User: How can a helical binder grip a β-sheet surface that mixes greasy side chains with backbone groups needing hydrogen-bond partners? My target is a heavy metal-binding domain-containing protein from Actinomadura.

Target sequence: MIPIYTTDTVPTATGPVAVLHAWPVWVNASDNISRGLDALAQSAARGGAHAIVGMRISSFAGDGLGIMHSFVGTAVVLNTSAST

Starting 94-residue minibinder: SDEEEDDENAALPAEKRESIRHFQRHLREQAEGNPRLRVLADEVSAVFRDLARTGDFDGARRRLEELRRRFGGESSEHRMMLELSFLHLLQLAS

The predicted pose of the binder on its target:
């Protein structure tokens, strides 16, 4: 599964990697955090993303479903080949 | 239209135009099976398509504000799509 970060950039041992493309992704209302994160990651990966950054979770009470969660992040394609 | 050969006439750089195409795909994915949400997804897609061509960020923001007025009361899904469209606009402007 592609990595999900709450930081605004992908943490790497060699410093920030250039971002070639970035777009928002979200999952609206899930009662299971792991499934919501998987859905978010799968949605971004289908678009060719290498990672999700700036991920945030909002949690709220749902009627009869306990705690519900929404997930927002920024899908990124990283420029790993070279800078030109 | 001829997406391969007229890129140099577009105001936004190729990387940002591709980011918009990714967002447009995500919008369609979110609206799948929901005809009312699909109307909004198509309207937002048009805003970003025109932005890619013209570079008119103020015009794009005004159109998104109008869409928020028209659709913001429809459902939580509509509100989320609108809010993330404004987020994408900010990402493109940076």
């Amino acid at each position: 599964m592609i990595p999900i970060y709450t930081t605004d950039t992908v943490p790497t041992a060699t410093g920030p990697v250039a971002v070639l493309h970035a777009w928002p992704v979200w999952v609206n209302a899930s009662d299971n955090i792991s499934r919501g994160l998987d859905a978010l990651a799968q949605s971004a990966a289908r678009g060719g993303a290498h990672a999700i950054v700036g991920m945030r979770i909002s949690s709220f009470a749902g009627d009869g479903l306990g705690i519900m969660h929404s997930f927002v992040g920024t899908a990124v394609v990283l420029n790993t080949s070279a800078s030109t | 239209s001829d997406e391969e050969e007229d890129d140099e006439n577009a105001a936004l750089p190729a990387e940002k135009r591709e980011s918009i195409r990714h967002f447009q795909r995500h919008l369609r994915e979110q609206a799948e099976g929901n005809p009312r949400l699909r109307v909004l997804a198509d309207e937002v897609s048009a805003v970003f398509r025109d932005l890619a061509r013209t570079g008119d960020f103020d015009g794009a923001r005004r159109r998104l504000e109008e869409l928020r007025r028209r659709f913001g009361g429809e459902s939580s899904e509509h509100r989320m799509m609108l809010e993330l469209s404004f987020l994408h606009l900010l990402q493109l402007a940076s």

Model: It has to combine nonpolar packing with well-placed polar groups. Here the binder's second and fifth helices cover target Pro24 and Trp26, while the second also hydrogen-bonds to the strand's backbone and reaches Ser43 and Arg46 on a target helix. Every structure and binding effect I describe is computed, not measured. Each variant is compared with the parent, meaning the best design so far.

User: How does the S19G variant fare against the starting design?

Model: It is predicted to fare worse. Binder Ser19, in the second helix, hydrogen-bonds to the backbone of target Ala22, whereas glycine only grazes the target. Losing that bond probably matters, and glycine may also loosen the helix.

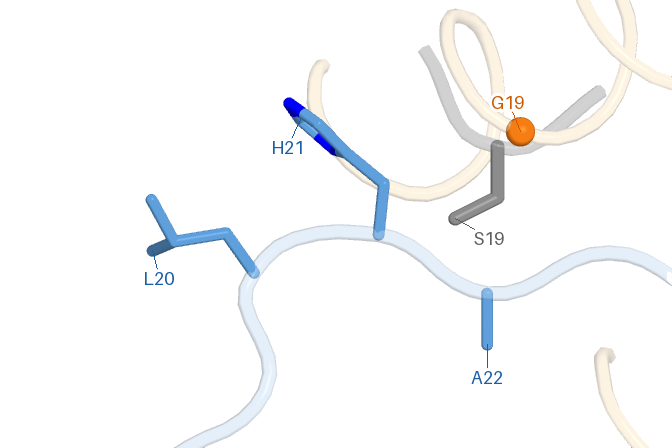
S19G beside target Leu20, His21 and Ala22, with the old side chain gray, the new residue orange and the target blue. Dashes in these pictures mark polar contacts in a single prediction; some don't hold up in repeat predictions, and the text doesn't count them.

User: True or false: with Q91A, the binder no longer binds as well as the parent.

Model: True, predicted binding is far weaker. Binder Gln91, in the fifth helix, rests against target Pro24 and hydrogen-bonds to target Thr74. Alanine cannot form that bond, but the variant has no reliable modelled placement, so the explanation is tentative.

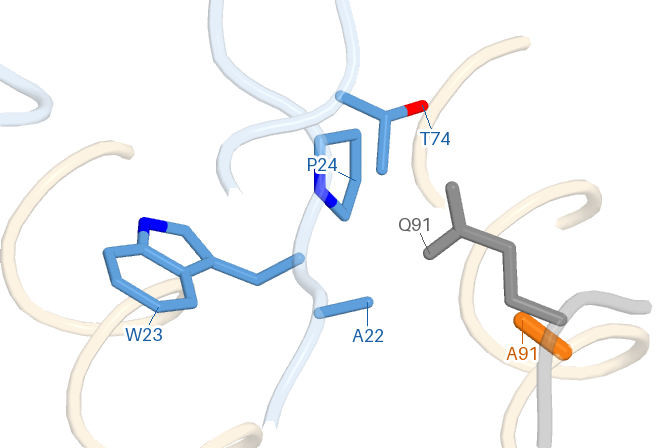
Q91A with target Ala22, Trp23, Pro24 and Thr74.

User: Should Q30A be avoided?

Model: Yes, computed binding drops. Binder Gln30, in the second helix, lies against target Trp26 and hydrogen-bonds to both its backbone and its side chain. Alanine keeps only the packing, and a new contact between binder Met80 and target Val72 apparently does not compensate.

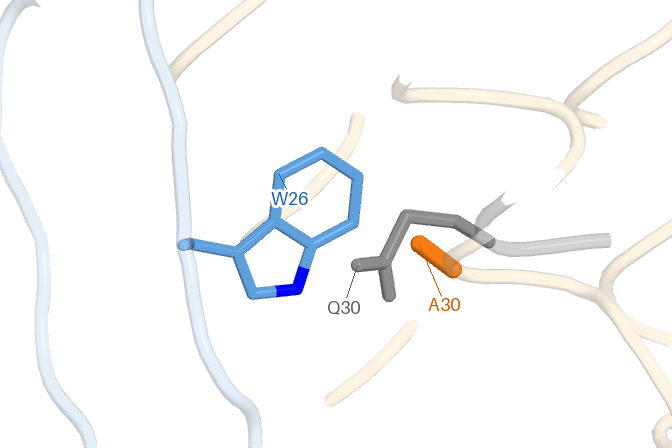
Q30A next to target Trp26.

User: Is E77Y likely to harm binding?

Model: Yes, it is predicted to be harmful. Binder Glu77, in the fifth helix, hardly reaches target Asn28, while tyrosine settles against it. The added contact does not explain the decline, though a bulky ring may be a poor partner for that small amide.

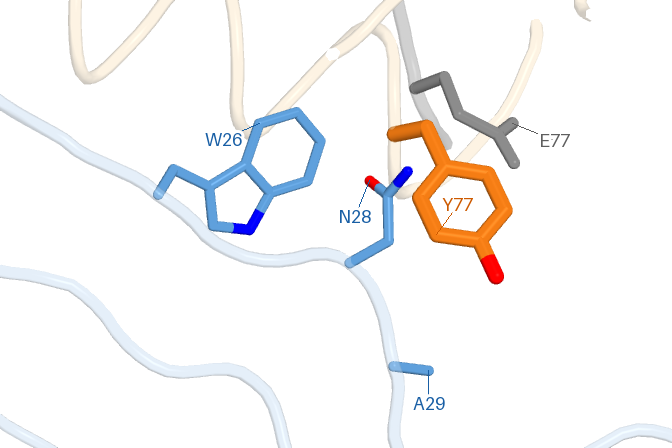
E77Y with target Trp26, Asn28 and Ala29.

User: How does the M80Y variant compare with the parent?

Model: It fares worse in the predictions. Binder Met80, in the fifth helix, leans on target Trp26. Tyrosine keeps that contact and adds target Asn28, Ser70 and Val72. Touching more residues need not mean fitting better, and the rigid ring may adapt less well than methionine.

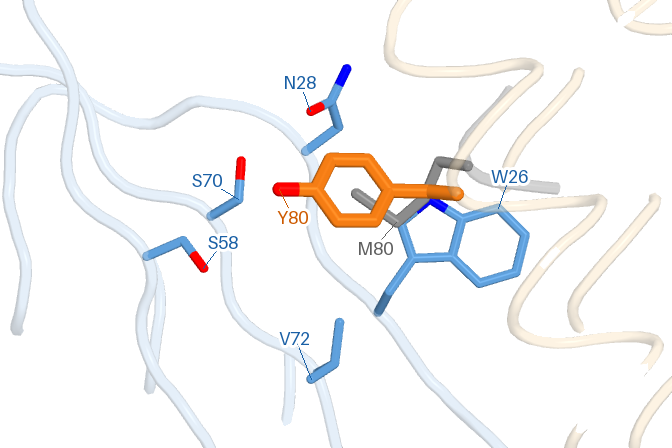
M80Y among target Trp26, Asn28, Ser70 and Val72.

User: True or false: L27F leaves the binder weaker than the parent.

Model: True, it is expected to bind far less well. Binder Leu27, in the second helix, sits against target Trp26. With phenylalanine, no trustworthy arrangement of the complex emerges, so crowding by the larger ring is only a guess.

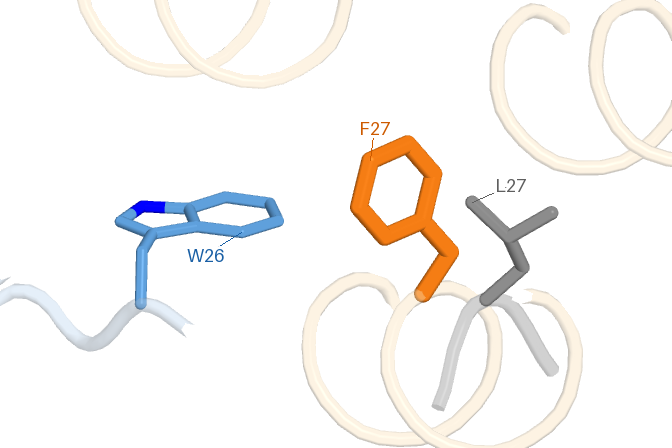
L27F beside target Trp26.

User: Should I avoid E77N?

Model: No, it boosts predicted binding. Where glutamate only brushes target Asn28, binder Asn77 nestles against it and forms a hydrogen bond, and binder Ser76 gains a bond to it too. A short, neutral amide seems to match this spot better than glutamate or tyrosine. This variant becomes the parent.

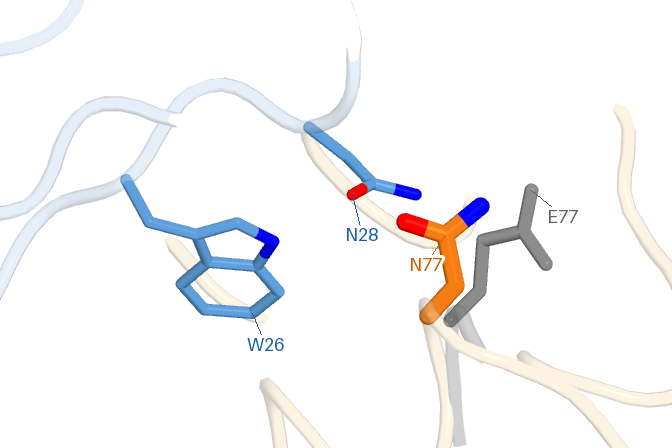
E77N with target Trp26 and Asn28.

User: Is M80E likely to be harmful?

Model: Yes, the predicted harm is large. Glutamate still touches target Trp26, but binder Ser76 loses its bond to target Asn28, binder Asn77 its packing there, and binder Leu87 its contact with target Pro24. Partly burying a charge is costly, which may unsettle this whole helix.

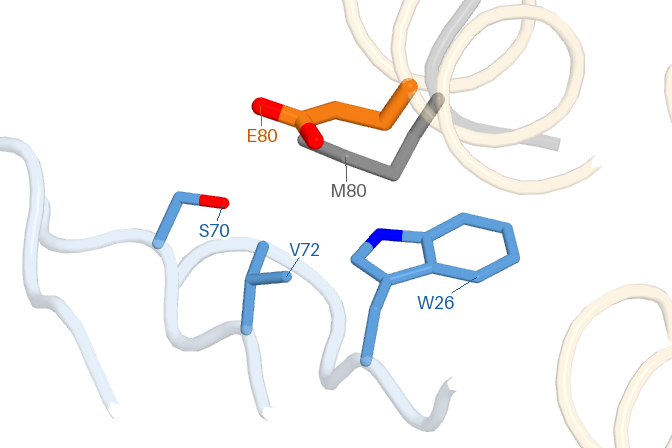
M80E near target Trp26, Ser70 and Val72.

User: Briefly, how does the L27I variant fare?

Model: It is computed to fare better. Leucine and isoleucine both contact target Trp26, so the contacts alone do not explain the gain. Branching closer to the backbone may give a snugger fit against the ring. The parent now carries E77N and L27I.

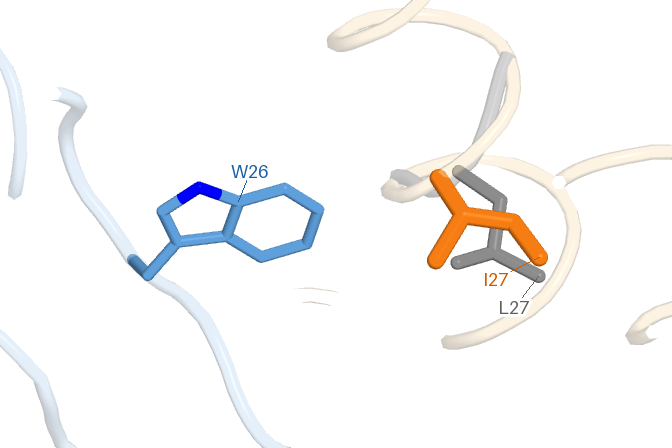
L27I next to target Trp26.

User: True or false: with H26N, binding falls short of the parent's.

Model: True, and by a wide predicted margin. Binder His26, in the second helix, touches target Val25 and Trp26 and hydrogen-bonds to target Ser43 and the Trp26 backbone. Asparagine keeps Val25 and Ser43 but leaves Trp26, bonding to the target's Pro24 backbone instead. Binder Glu29, Asn77 and Leu84 also lose links to target Ser43, Trp26 and Val25, respectively. Histidine's ring probably has the reach to bridge the target's strand and helix while covering Trp26.

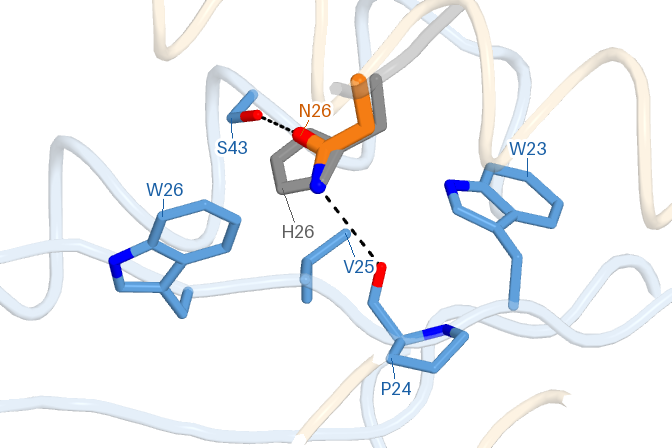
H26N among target Pro24, Val25, Trp26 and Ser43.

User: Is E18D a mutation to avoid?

Model: Yes, modelled binding drops. Binder Glu18, in the second helix, lies against target His21, and so does aspartate, leaving the cause unclear. Aspartate's shorter reach or lower preference for helices could be responsible.

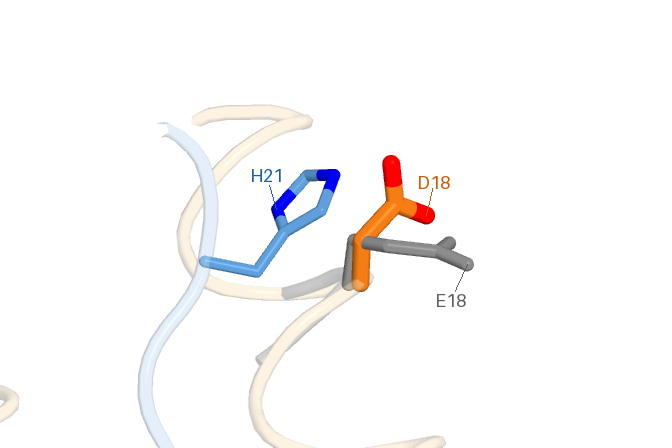
E18D beside target His21.

User: Is H22F likely to hurt binding?

Model: No, it is predicted to be neutral. Binder His22, in the second helix, contacts target His21 and Trp23 and hydrogen-bonds to the backbone of target Gly47. Phenylalanine trades that bond for packing against target Gly47 and Val77. Elsewhere, binder Met80 reaches target Ser70, while binder Gln30 loses its bond to the target backbone. Gains and losses seem to cancel, and the parent keeps histidine.

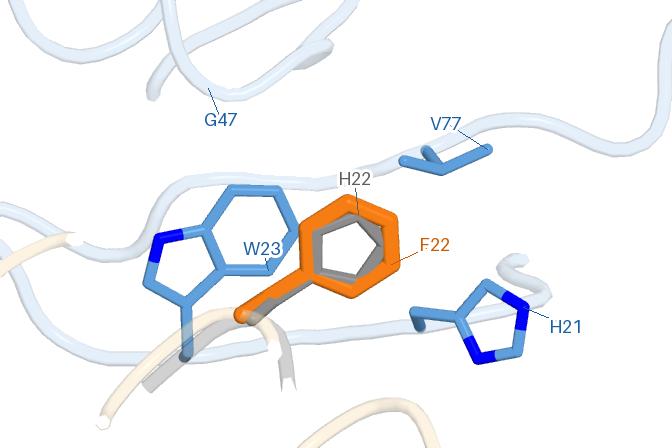
H22F with target His21, Trp23, Gly47 and Val77.

User: How does the M80I variant do against the parent?

Model: It does far worse in the predictions. Isoleucine still meets target Trp26, but binder His22, Leu84 and Leu87 lose contact with target His21, Val25 and Pro24, respectively. A branched side chain here may shift how the binder sits, so being hydrophobic is apparently not enough.

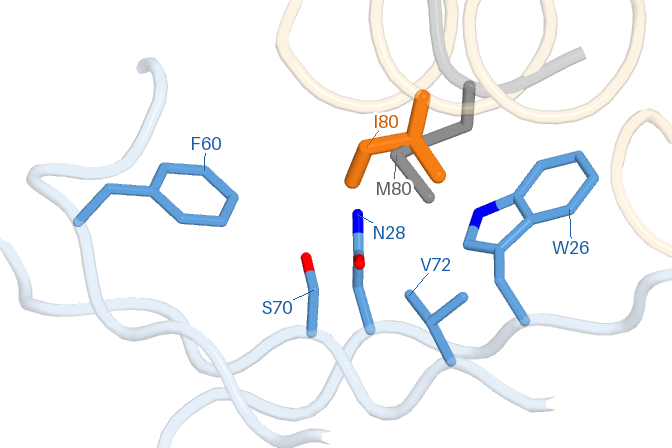
M80I among target Trp26, Asn28, Phe60, Ser70 and Val72.

User: True or false: the H22V variant binds less well than the parent.

Model: True, computed binding is much weaker. Valine touches target Trp23 and Gly47 but gives up the His21 contact and the Gly47 bond. Although binder Ser19 now meets target His21, binder Glu15 and Gln30 lose hydrogen bonds, and binder Leu87 leaves target Pro24. Since phenylalanine is tolerated, this position probably needs a ring's size and flat surface.

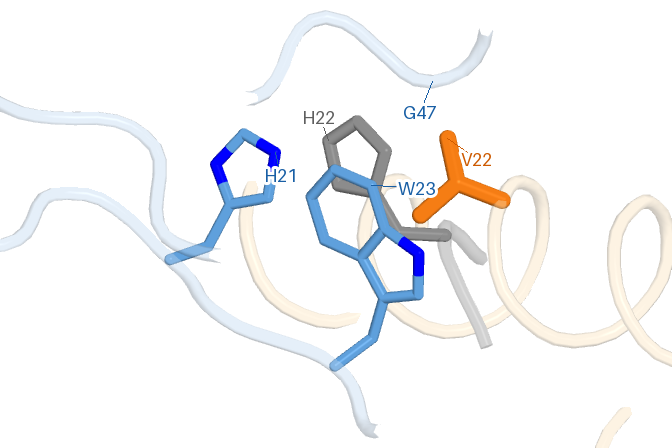
H22V near target His21, Trp23 and Gly47.

User: Should M80Q be avoided?

Model: Not necessarily, as its predicted effect is neutral. Glutamine preserves the contact with target Trp26 and adds a hydrogen bond to target Ser70. Like methionine it is flexible, slender and uncharged, a combination that tyrosine, isoleucine and glutamate each lack. The parent retains Met80.

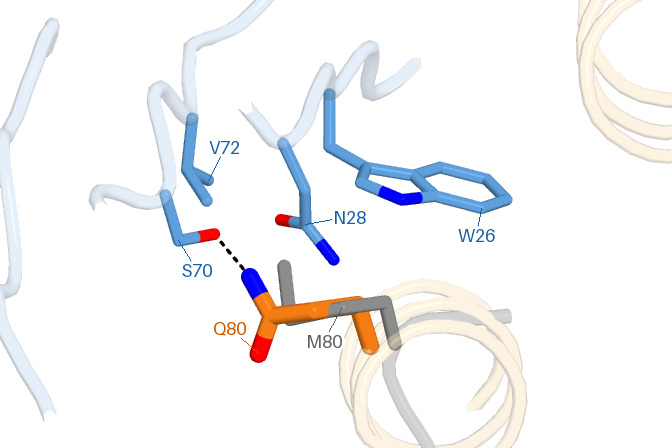
M80Q with target Trp26, Asn28, Ser70 and Val72.

User: Is S19I likely to be harmful to binding?

Model: Yes, it is expected to be very harmful. Isoleucine's side chain cannot replace serine's hydrogen bond to the backbone of target Ala22, and it may crowd the strand. The variant cannot be placed on the target with confidence, so its contacts are unknown.

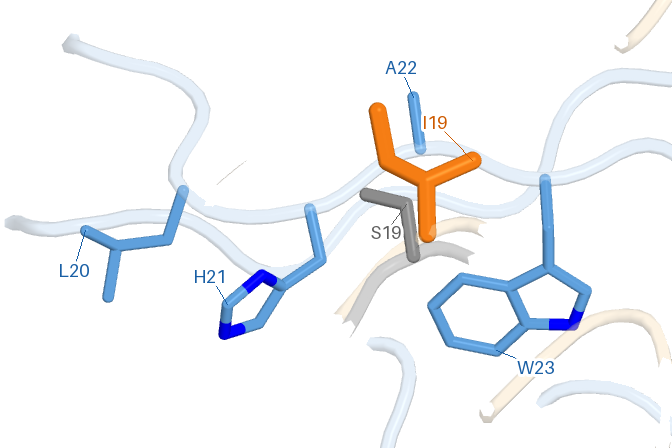
S19I laid onto the parent's pose, with target Leu20, His21, Ala22 and Trp23.

User: Could you sum up how the S19N variant fares?

Model: It is predicted to fare better. Binder Asn19 keeps the bond to the backbone of target Ala22 and adds both packing and a hydrogen bond with target His21. Binder Met80 also gains target Ser70. These gains appear to outweigh two lost backbone hydrogen bonds, between binder Glu15 and target His21 and between binder Gln30 and target Trp26. S19N joins E77N and L27I in the parent.

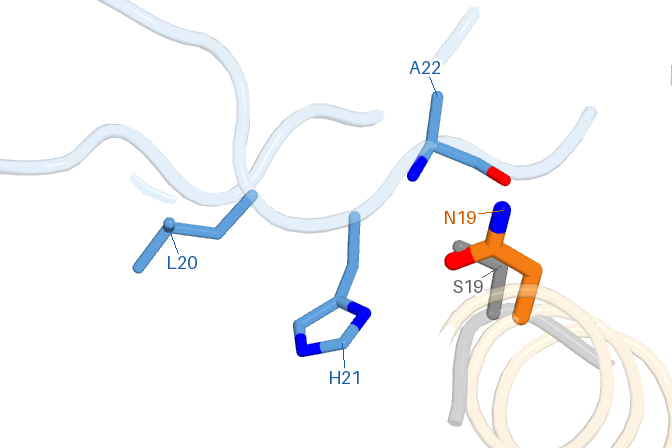
S19N beside target Leu20, His21 and Ala22.

User: True or false: with L87A, the binder no longer matches the parent.

Model: False, it is modelled to bind about as well. Binder Leu87, in the fifth helix, rests on target Pro24, while alanine makes no lasting contact. Other binder residues around that proline may cover it sufficiently. The mutation is not carried forward.

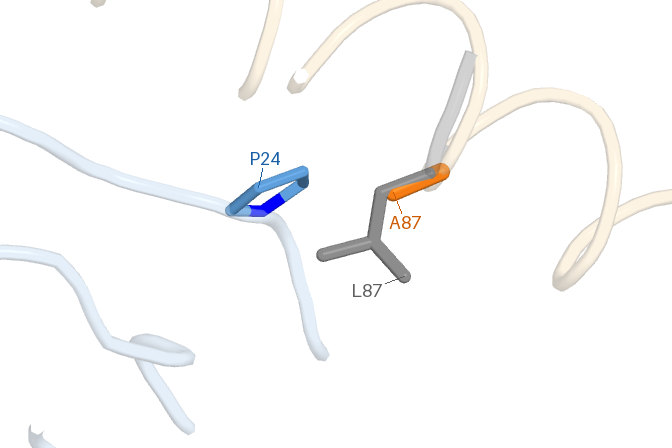
L87A next to target Pro24.

User: Should I steer clear of E15R?

Model: Not necessarily, since computed binding is about the same. In this parent, binder Glu15 in the second helix only skims target Leu20 and His21. Arginine lies against Leu20, but this peripheral contact seems to add little, and Glu15 stays.

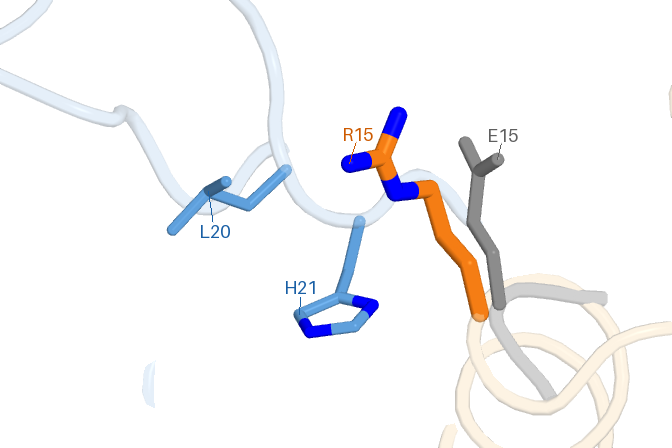
E15R with target Leu20 and His21.

User: Which design is best overall?

Model: The one carrying S19N, L27I and E77N. It is predicted to bind far better than the starting design, with a confidently modelled interface.

Final sequence: SDEEEDDENAALPAEKRENIRHFQRHIREQAEGNPRLRVLADEVSAVFRDLARTGDFDGARRRLEELRRRFGGESSNHRMMLELSFLHLLQLAS

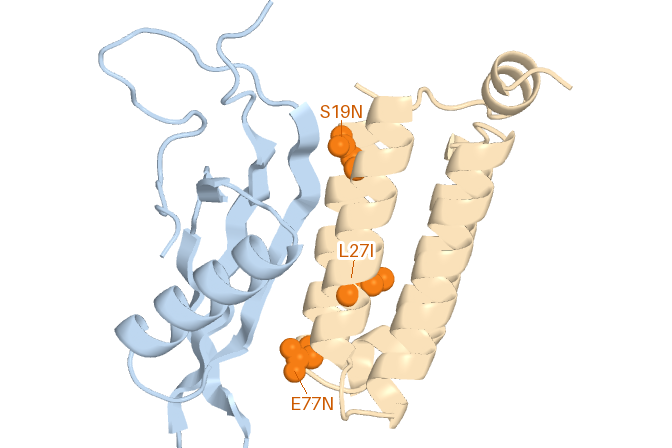
The final complex, with the target pale blue, the binder pale orange and the side chains changed by S19N, L27I and E77N as orange spheres.

User: What does this target want from a binder?

Model: The predictions favor a closely fitted nonpolar core, with binder Ile27, Met80, Met81 and Leu84 around target Trp26, and binder Phe23, Leu84 and His88 over target Pro24. Binder position 27 prefers isoleucine to leucine, and position 80 suits a flexible, uncharged chain such as methionine or glutamine.

Around that core, they favor short amides at binder positions 19 and 77, the first bonding to target His21 and the Ala22 backbone, the second to target Trp26 and Asn28. On the binder they also favor His26 as a bridge between strand and helix, a ring at 22, and glutamate over aspartate at 18. Binder Gln30 and Gln91 both outperform alanine in the starting design, although their hydrogen bonds are absent from the final model. Binder positions 15 and 87 look more forgiving.

The predictions argue against glycine or isoleucine at binder position 19, valine at 22, asparagine at 26, large aromatic rings at 27, 77 or 80, and a negative charge or branching near the backbone at 80.